The binder covered a stretch of loops on an actinomycete cupin, rich in threonine, proline and histidine and bordered by strands that present arginines. Much of this surface is polar, with exposed backbone available for hydrogen bonding.

The target sequence: MYSDAAGESHFEDIRMPGGHRRSDVSTSVAWWSERMPVRHVIWRRVEEEAPPTTPHNAPRRQLIVPLSGGVELEVSTGERRTVLPGQIILVEDTTGKGHVTRALDDSTRVTLMLELGDEELFGDQ

The starting design, a three-helix minibinder of 79 residues: SMRKLTKKEIYEIAAEVSEEAQERLNEAHESGEAKGYSGDDKVDVMMGLAADVLLENHGELSPENKQAIDNVVFDHYTQ

The two are predicted to dock like this:
């Protein structure tokens, strides 16, 4: 999720940086990303239901990793996408019109937030 | 207000001030007047703008009402 030069926010499908099979494992074969530098990890638990947010920017460039519960995100164009446990979103709309976040239900939401630097890690793929 | 605000009123005021503060930030970026927004934490900048809006639109509030609104505003800017 990013802001364009006009300040509109958008979704974009991206791939993890790199991606290769490892054939040297004794019990599994897996695809591995490249290593990604992280400045901080923040763990957040929401215990009370709240109304949807107003439009706002991402506080910083970060990966959002839901551990429980889920959200629906709405970008400034009105496009909506859900983010559930097992999915990851890169949020980088640090300027512009921003986005709205709403809980999918009243369940406790637990989220890891992985703060990234300004390094380009996700090329067009 | 000097009376204890309802949860609904807290949410409505928090949404109002959060949206207007975001609009002020957007206008400052569009005009090129982003000075003073180069602080260490964008959330702190947004909380400051929202506090200005709250005072302008609703005047002085009880500490309890202000804290309740600030908590919801903070939640808006961290999601």
């Amino acid at each position: 999720m990013y802001s364009d030069a006009a300040g509109e926010s958008h979704f974009e499908d991206i791939r993890m940086p790199g991606g290769h099979r490892r054939s040297d494992v004794s019990t599994s074969v897996a695809w591995w990303s490249e290593r990604m530098p992280v400045r901080h990890v923040i763990w957040r638990r929401v215990e009370e239901e709240a109304p949807p947010t107003t439009p706002h920017n991402a506080p910083r460039r970060q990966l959002i990793v839901p551990l429980s519960g889920g959200v629906e995100l709405e970008v400034s164009t009105g496009e909506r996408r859900t983010v559930l446990p097992g999915q990851i979103i890169l949020v980088e709309d640090t300027t512009g019109k921003g986005h709205v976040t709403r809980a999918l239900d009243d369940s406790t939401r637990v989220t890891l937030m992985l703060e990234l630097g300004d390094e380009e890690l996700f090329g067009d793929q | 207000s000097m009376r204890k605000l309802t949860k609904k009123e807290i949410y409505e005021i928090a949404a109002e001030v959060s949206e207007e503060a975001q609009e002020r930030l957007n206008e400052a970026h569009e005009s090129g007047e982003a000075k003073g927004y180069s602080g260490d934490d964008k959330v702190d900048v947004m909380m400051g703008l929202a506090a200005d809006v709250l005072l302008e639109n609703h005047g002085e509030l009880s500490p309890e009402n202000k804290q309740a609104i600030d908590n919801v505003v903070f939640d808006h800017y961290t999601q």

From the binder's first helix, Y11, E19, Q22 and H29 lay against target P51, T54, H56 and T95, respectively. K42 in the second helix rested on target N57 and P59, while the binder's C-terminal end reached from the loop around target T54 to the strand residues R44, T101 and R109. All structures and outcomes here were computed, not measured.

The first variant, K35E+Q67K, changed a loop lysine and a third-helix glutamine, neither in steady contact with the target. Relative to the starting design, the pair did not appreciably alter the predicted association, and it was not kept. The new side chains also stayed clear of the cupin, probably too distant for their charges to matter.

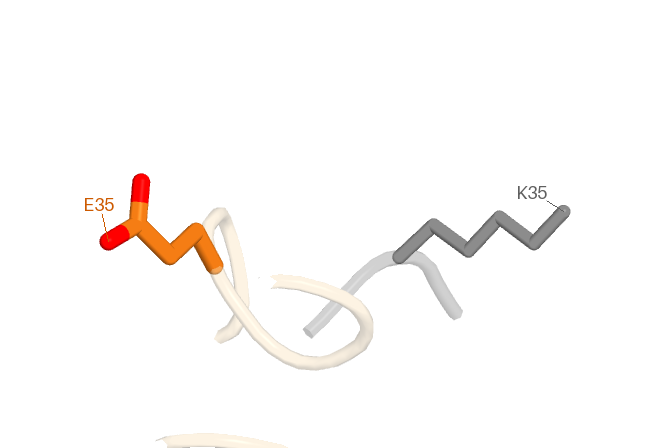
K35E, with the old binder overlaid on the new pose, the old side chain gray and the new one orange; target residues, blue in close-ups, are too distant to appear here. Throughout, dashed lines are the polar contacts of just the one model drawn; the text counts only contacts that most of the models share.

H76N replaced a third-helix histidine that lay against target T53 and T54, hydrogen-bonded to the side chain and backbone of T54, and used its own backbone to bond to target H56. For predicted binding, the edit was beneficial, and this variant became the current lead. Asparagine kept those bonds and the T53 contact, although the packing against T54 went, as did binder Q22's bond to the backbone of target N57. The smaller amide may supply the same polar interactions with less crowding.

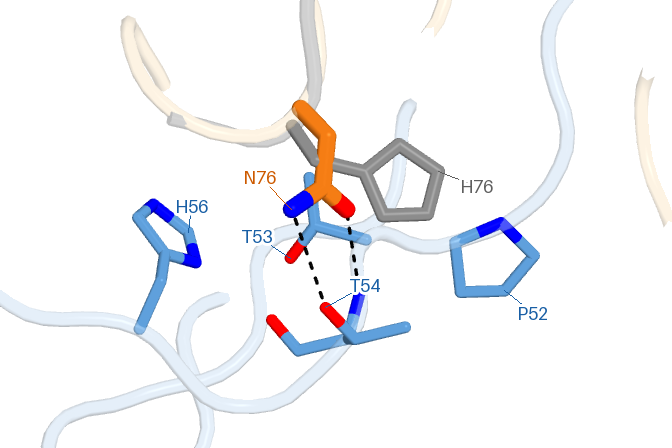
H76N beside target P52, T53, T54 and H56.

D41E+T78N altered a second-helix aspartate with no steady contact and a third-helix threonine that grazed target R44 and M113. The modelled interface was plausibly more stable, and both edits were carried forward. E41 remained free, while N78 brushed target P59, R60 and M113. Elsewhere, binder Q22 regained its bond to the backbone of target N57, binder N26 bonded to N57 too, and binder Y77 gained contact with P59. The binder seems to have settled more closely onto this loop, though neither edit can be credited alone.

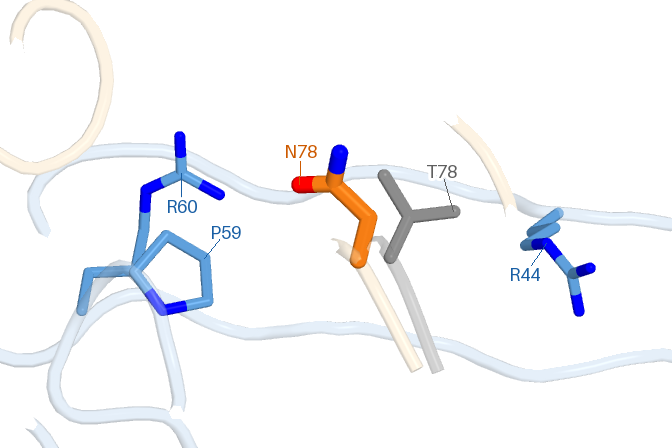
T78N with target R44, P59 and R60.

Y77Q exchanged the third-helix tyrosine that rested on target H56 and P59. Relative to the current lead, it greatly weakened the predicted association and was dropped. The binder could no longer be placed reliably, leaving no new contacts to interpret. An aromatic ring offers histidine and proline a broad, flat face that glutamine presumably could not replace.

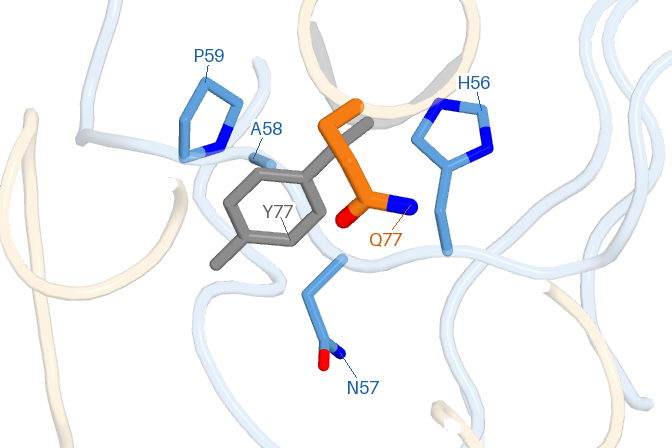
Y77Q with target H56, N57, A58 and P59.

Q79T shortened the binder's terminal residue, which lay against target R44, T53 and T101, hydrogen-bonded to R109, and bonded through its backbone to H99 and T101. The edit was predicted to harm binding and was not retained. Threonine stayed on T53 and T101 and found a hydrogen bond to R44, but lost the bonds to H99 and R109. It probably lacked the reach to span this site.

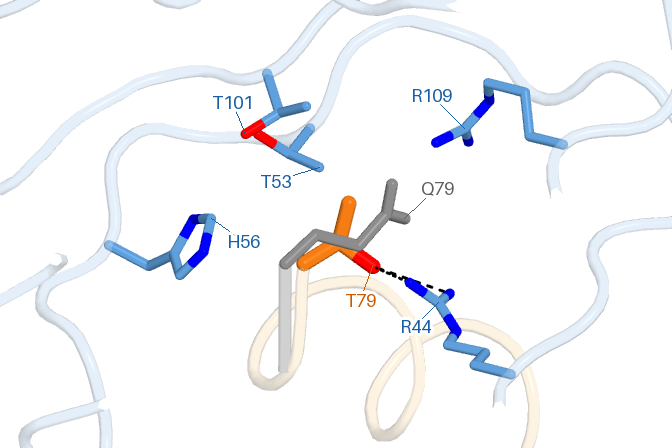
Q79T among target R44, T53, H56, T101 and R109.

N26W put tryptophan in place of the first-helix asparagine that hydrogen-bonded to target N57. The modelled interface was plausibly far less stable, so the current lead stood. The indole lay against target G7, G96 and K97, with no bond to N57. Binder Q22 traded the backbone of N57 for that of G96, and binder K42 left target P59, suggesting that the bulky ring disturbed the binder's seating.

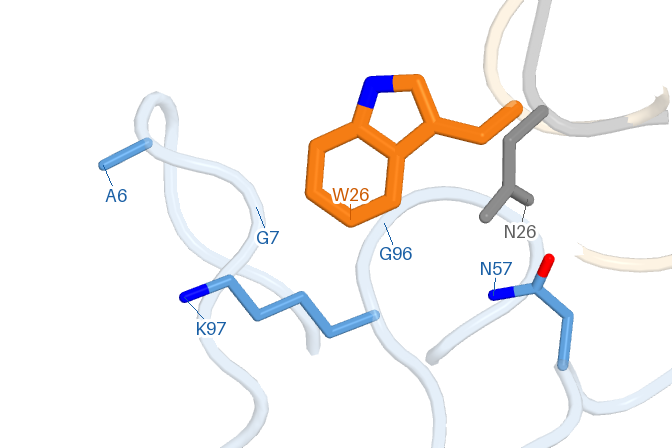
N26W with target A6, G7, N57, G96 and K97.

N76H+N78M changed two third-helix asparagines, the first bonded to target T54 and H56, the second lightly touching target P59, R60 and M113. Together they sharply weakened the predicted association, and neither was adopted. Histidine made no hydrogen bonds to T54 this time, and methionine added only glancing contacts with target I42 and Q62. Binder D40 came near the like-charged target E115, binder N26 lost target N57, and binder K42 and V43 lost P59. Since histidine had bonded to T54 in the starting design, the combination may have displaced the helix.

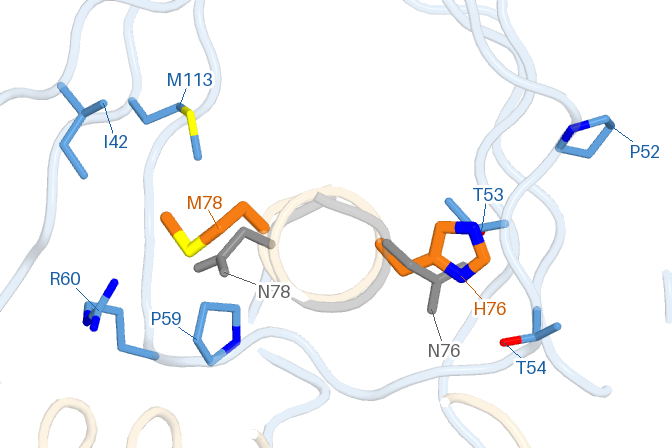
N76H+N78M with target I42, T53, T54, P59, R60 and M113.

H29S trimmed a first-helix histidine that leaned on target T95. For computed binding this was harmful, and histidine stayed. Serine made no lasting contact, most likely because it was too short to reach that loop.

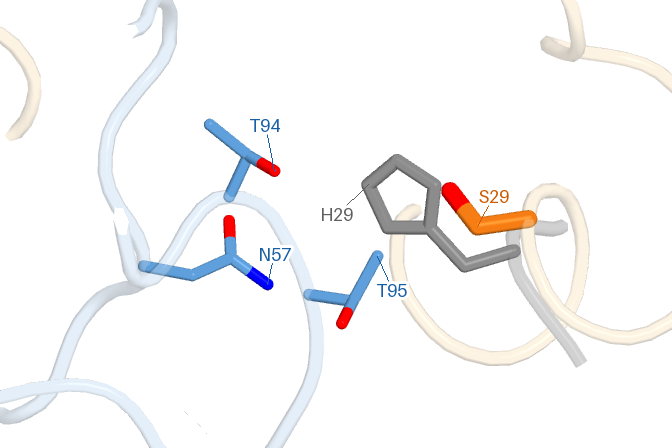
H29S with target N57, T94 and T95.

N26L swapped the first-helix amide bonded to target N57 for a hydrocarbon of similar size. The predicted interface was plausibly much less stable, and the edit was discarded. Leucine touched target G96 instead. Binder Q22 moved from target H56 and the N57 backbone to the G96 backbone, and binder K42 lost target P59. Because leucine is compact, the missing hydrogen bond seems a better explanation at this position than bulk alone.

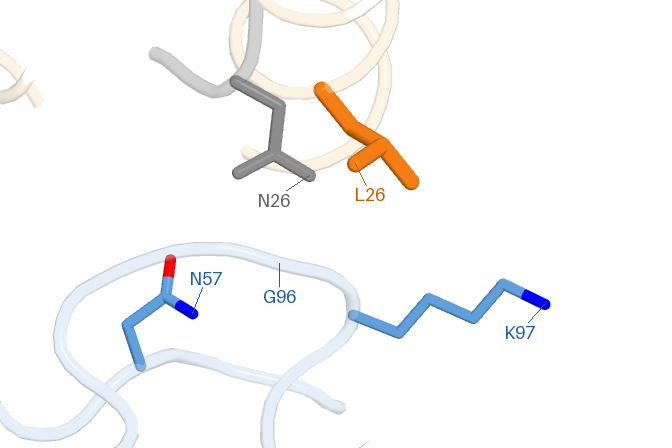
N26L with target N57, G96 and K97.

A34L enlarged an alanine in the loop after the first helix, where it had no steady target contact. The edit strengthened the predicted association and joined the current lead. Leucine did not engage the target either, but binder H29 gained a hydrogen bond to the backbone of target T94, while binder Q22 lost its bond to the backbone of target N57. An indirect effect on the binder's shape is possible, but the contacts do not clearly explain the gain.

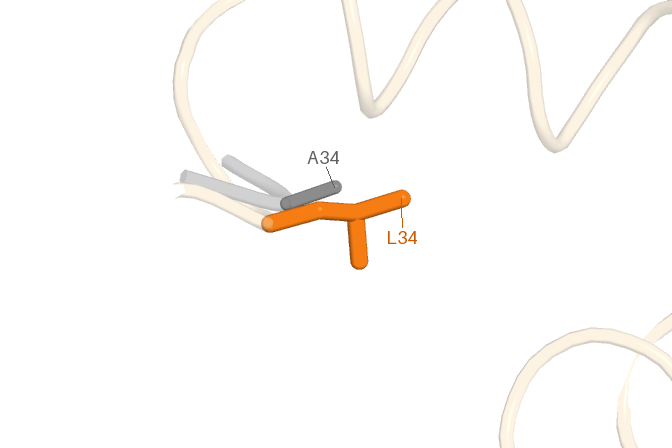
A34L, with no target residue near enough to draw.

Q79K placed a positive side chain at the terminus, where glutamine contacted target R44, T53, H99, T101 and R109. It was very harmful to predicted binding and was set aside. Lysine held T101 and bonded to the backbone of target A50, but gave up the other partners, and binder K42 came off target P59. Repulsion by the two arginines may have turned it away.

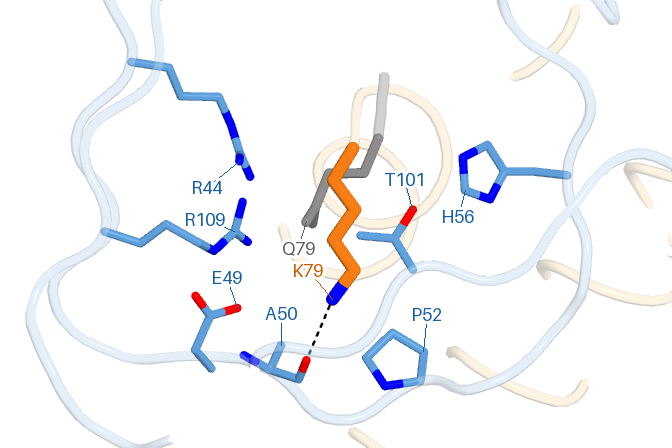
Q79K with target R44, A50, H56, T101 and R109.

N76S shortened the third-helix asparagine that touched target T53 and bonded to T54 and H56. The computed interface was plausibly far less stable, so asparagine remained. Serine kept T53 and the backbone-mediated bond to H56, but no longer bonded to T54. Binder K42 and Q79 also lost their packing against target P59 and R44, respectively. Asparagine apparently had reach that serine lacked, without the bulk of histidine.

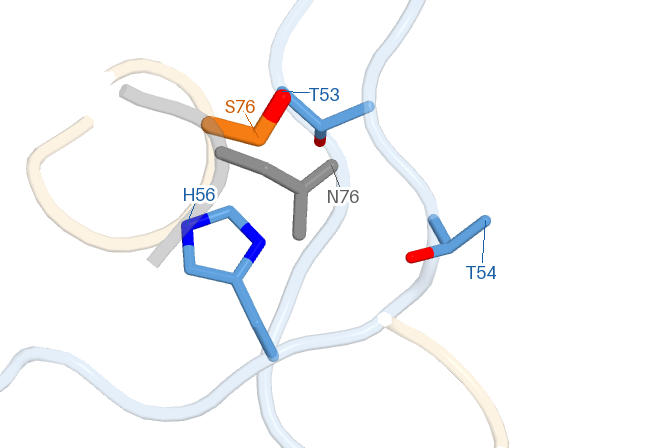
N76S beside target T53, T54 and H56.

N26Y introduced a phenol ring where the first-helix asparagine bonded to target N57. Relative to the current lead, it greatly weakened the modelled association and was not kept. Tyrosine lay on target G96 and K97, while binder K42 and V43 both left target P59. Despite its hydroxyl, it did not replace the bond to N57, probably the same shortcoming as with tryptophan and leucine.

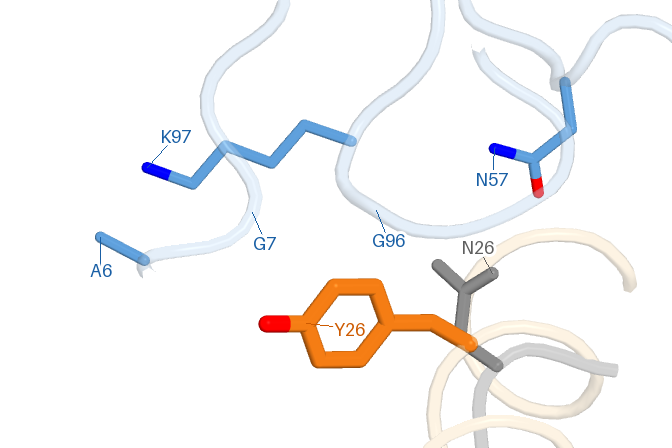
N26Y with target A6, G7, N57, G96 and K97.

G39Y+Q79I changed a second-helix glycine that skimmed target P59, R60 and E115, along with the terminal glutamine bonded to target H99, T101 and R109. The pair was predicted to be severely harmful to binding and was dropped. No trustworthy arrangement of the complex emerged. Tyrosine may have lacked room, and the isoleucine side chain cannot hydrogen-bond, but their effects could not be separated.

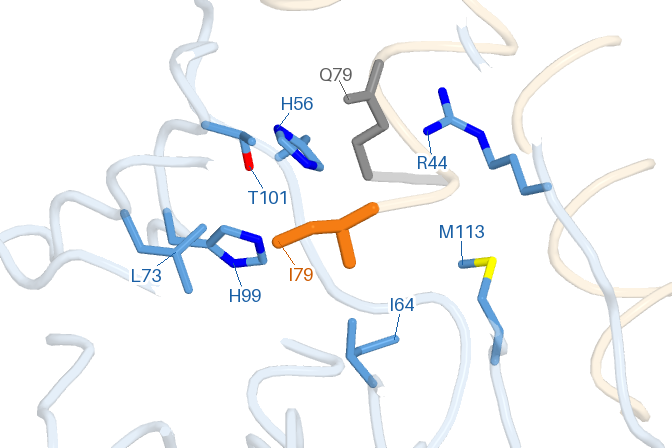
Q79I with target R44, H56, I64, L73, H99, T101 and M113.

L25F+H29N edited the first helix at a leucine that grazed target N57 and at the histidine that touched target T95 and bonded to the T94 backbone. The modelled interface was plausibly less stable, and the current lead was unchanged. Phenylalanine only brushed N57 and T94, while asparagine kept T95 without the hydrogen bond. Binder Q22 and Y77 gained contacts with N57, but binder N26 lost its bond there, and binder K42 and V43 lost target P59. The losses apparently outweighed the gains, with neither edit clearly responsible.

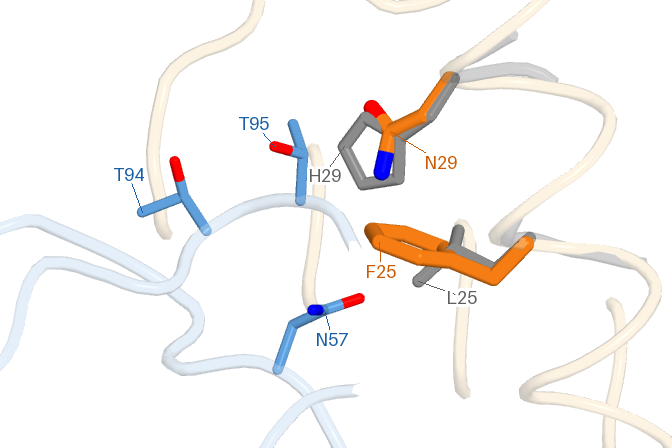
L25F+H29N with target N57, T94 and T95.

K7Y replaced a lysine early in the first helix that formed a salt bridge with target E48. It weakened the predicted association by a wide margin, and lysine was retained. Tyrosine made only slight contact with target E48 and E49, and binder K42 lost target P59. A neutral ring was presumably a poor substitute for a positive charge beside two glutamates.

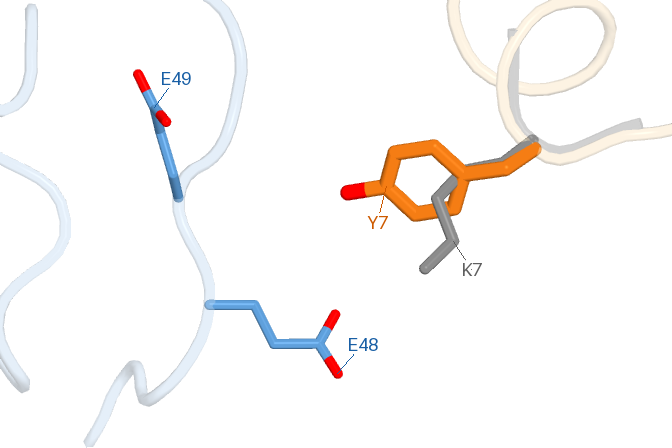
K7Y beside target E48 and E49.

D40W exchanged the second-helix aspartate that formed a salt bridge with target R60. For expected binding it was highly harmful, and it went no further. The binder's position became too uncertain to assign contacts. Loss of the charge pair is a likely cause, perhaps compounded by the size of the indole.

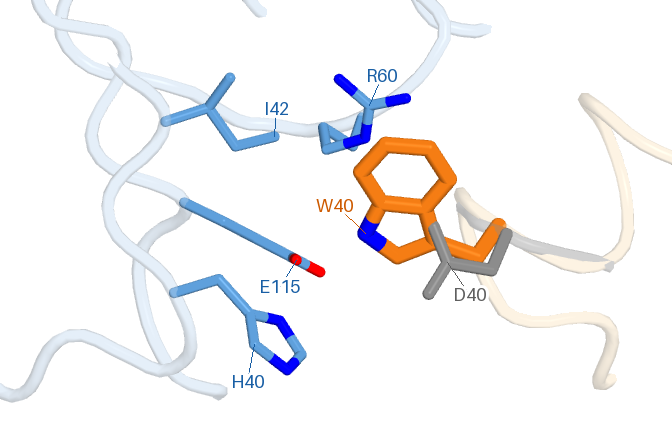
D40W with target H40, I42, R60 and E115.

D40N+K42Y neutralized that same partner of target R60 and replaced the nearby lysine resting on target P59. The predicted interface was plausibly far less stable, and neither edit was kept. The binder adopted a different pose, with N40 bonding to target N57 and the T94 backbone, and Y42 lying on target T54 and P55. The original pair may have helped hold the second helix in register, although either edit could have driven the move.

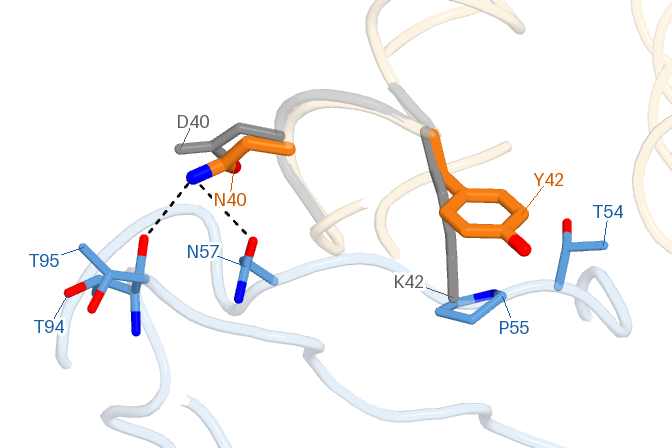
D40N+K42Y, with the old binder overlaid on the new pose, near target T54, P55, N57, T94 and T95.

The best design overall carried A34L+D41E+H76N+T78N. Its interface was modelled with confidence, and its predicted binding was far better than that of the starting design.

Its sequence: SMRKLTKKEIYEIAAEVSEEAQERLNEAHESGELKGYSGDEKVDVMMGLAADVLLENHGELSPENKQAIDNVVFDNYNQ

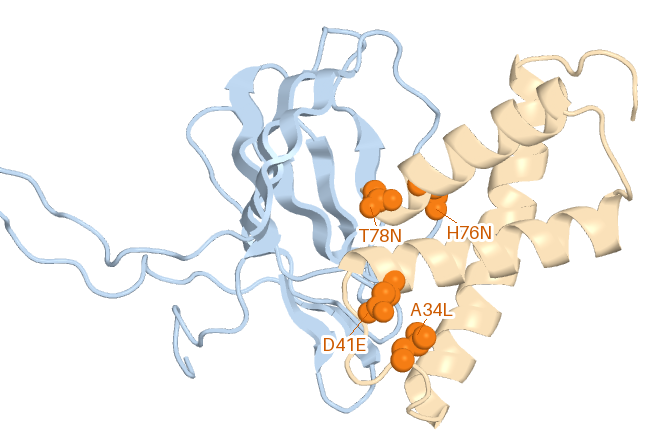
The final complex, with the target pale blue, the binder pale orange and the side chains changed from the start shown as orange spheres.

Against this cupin, the predictions favored amides of matched length at the polar sites: binder N26 alongside Q22 for target N57, binder N76 for target T54, and binder Q79 for the site around target T101 and R109. They favored rings for packing, with binder Y77 on target H56 and P59 and binder H29 on target T95. They also favored complementary charges, with binder K7 facing target E48 and binder D40 facing target R60, to which binder N78 also hydrogen-bonded in the best design. Leucine was preferred to alanine at binder position 34, despite making no steady contact.

The predictions disfavored hydrophobic or aromatic replacements at binder position 26, side chains too short at 29, 76 or 79, lysine at 79, and loss of the ring at 77 or the charges at 7 and 40. Many poorer variants also lost the contact of binder K42, and sometimes V43, with target P59, so that packing appears worth preserving even when an edit lies elsewhere.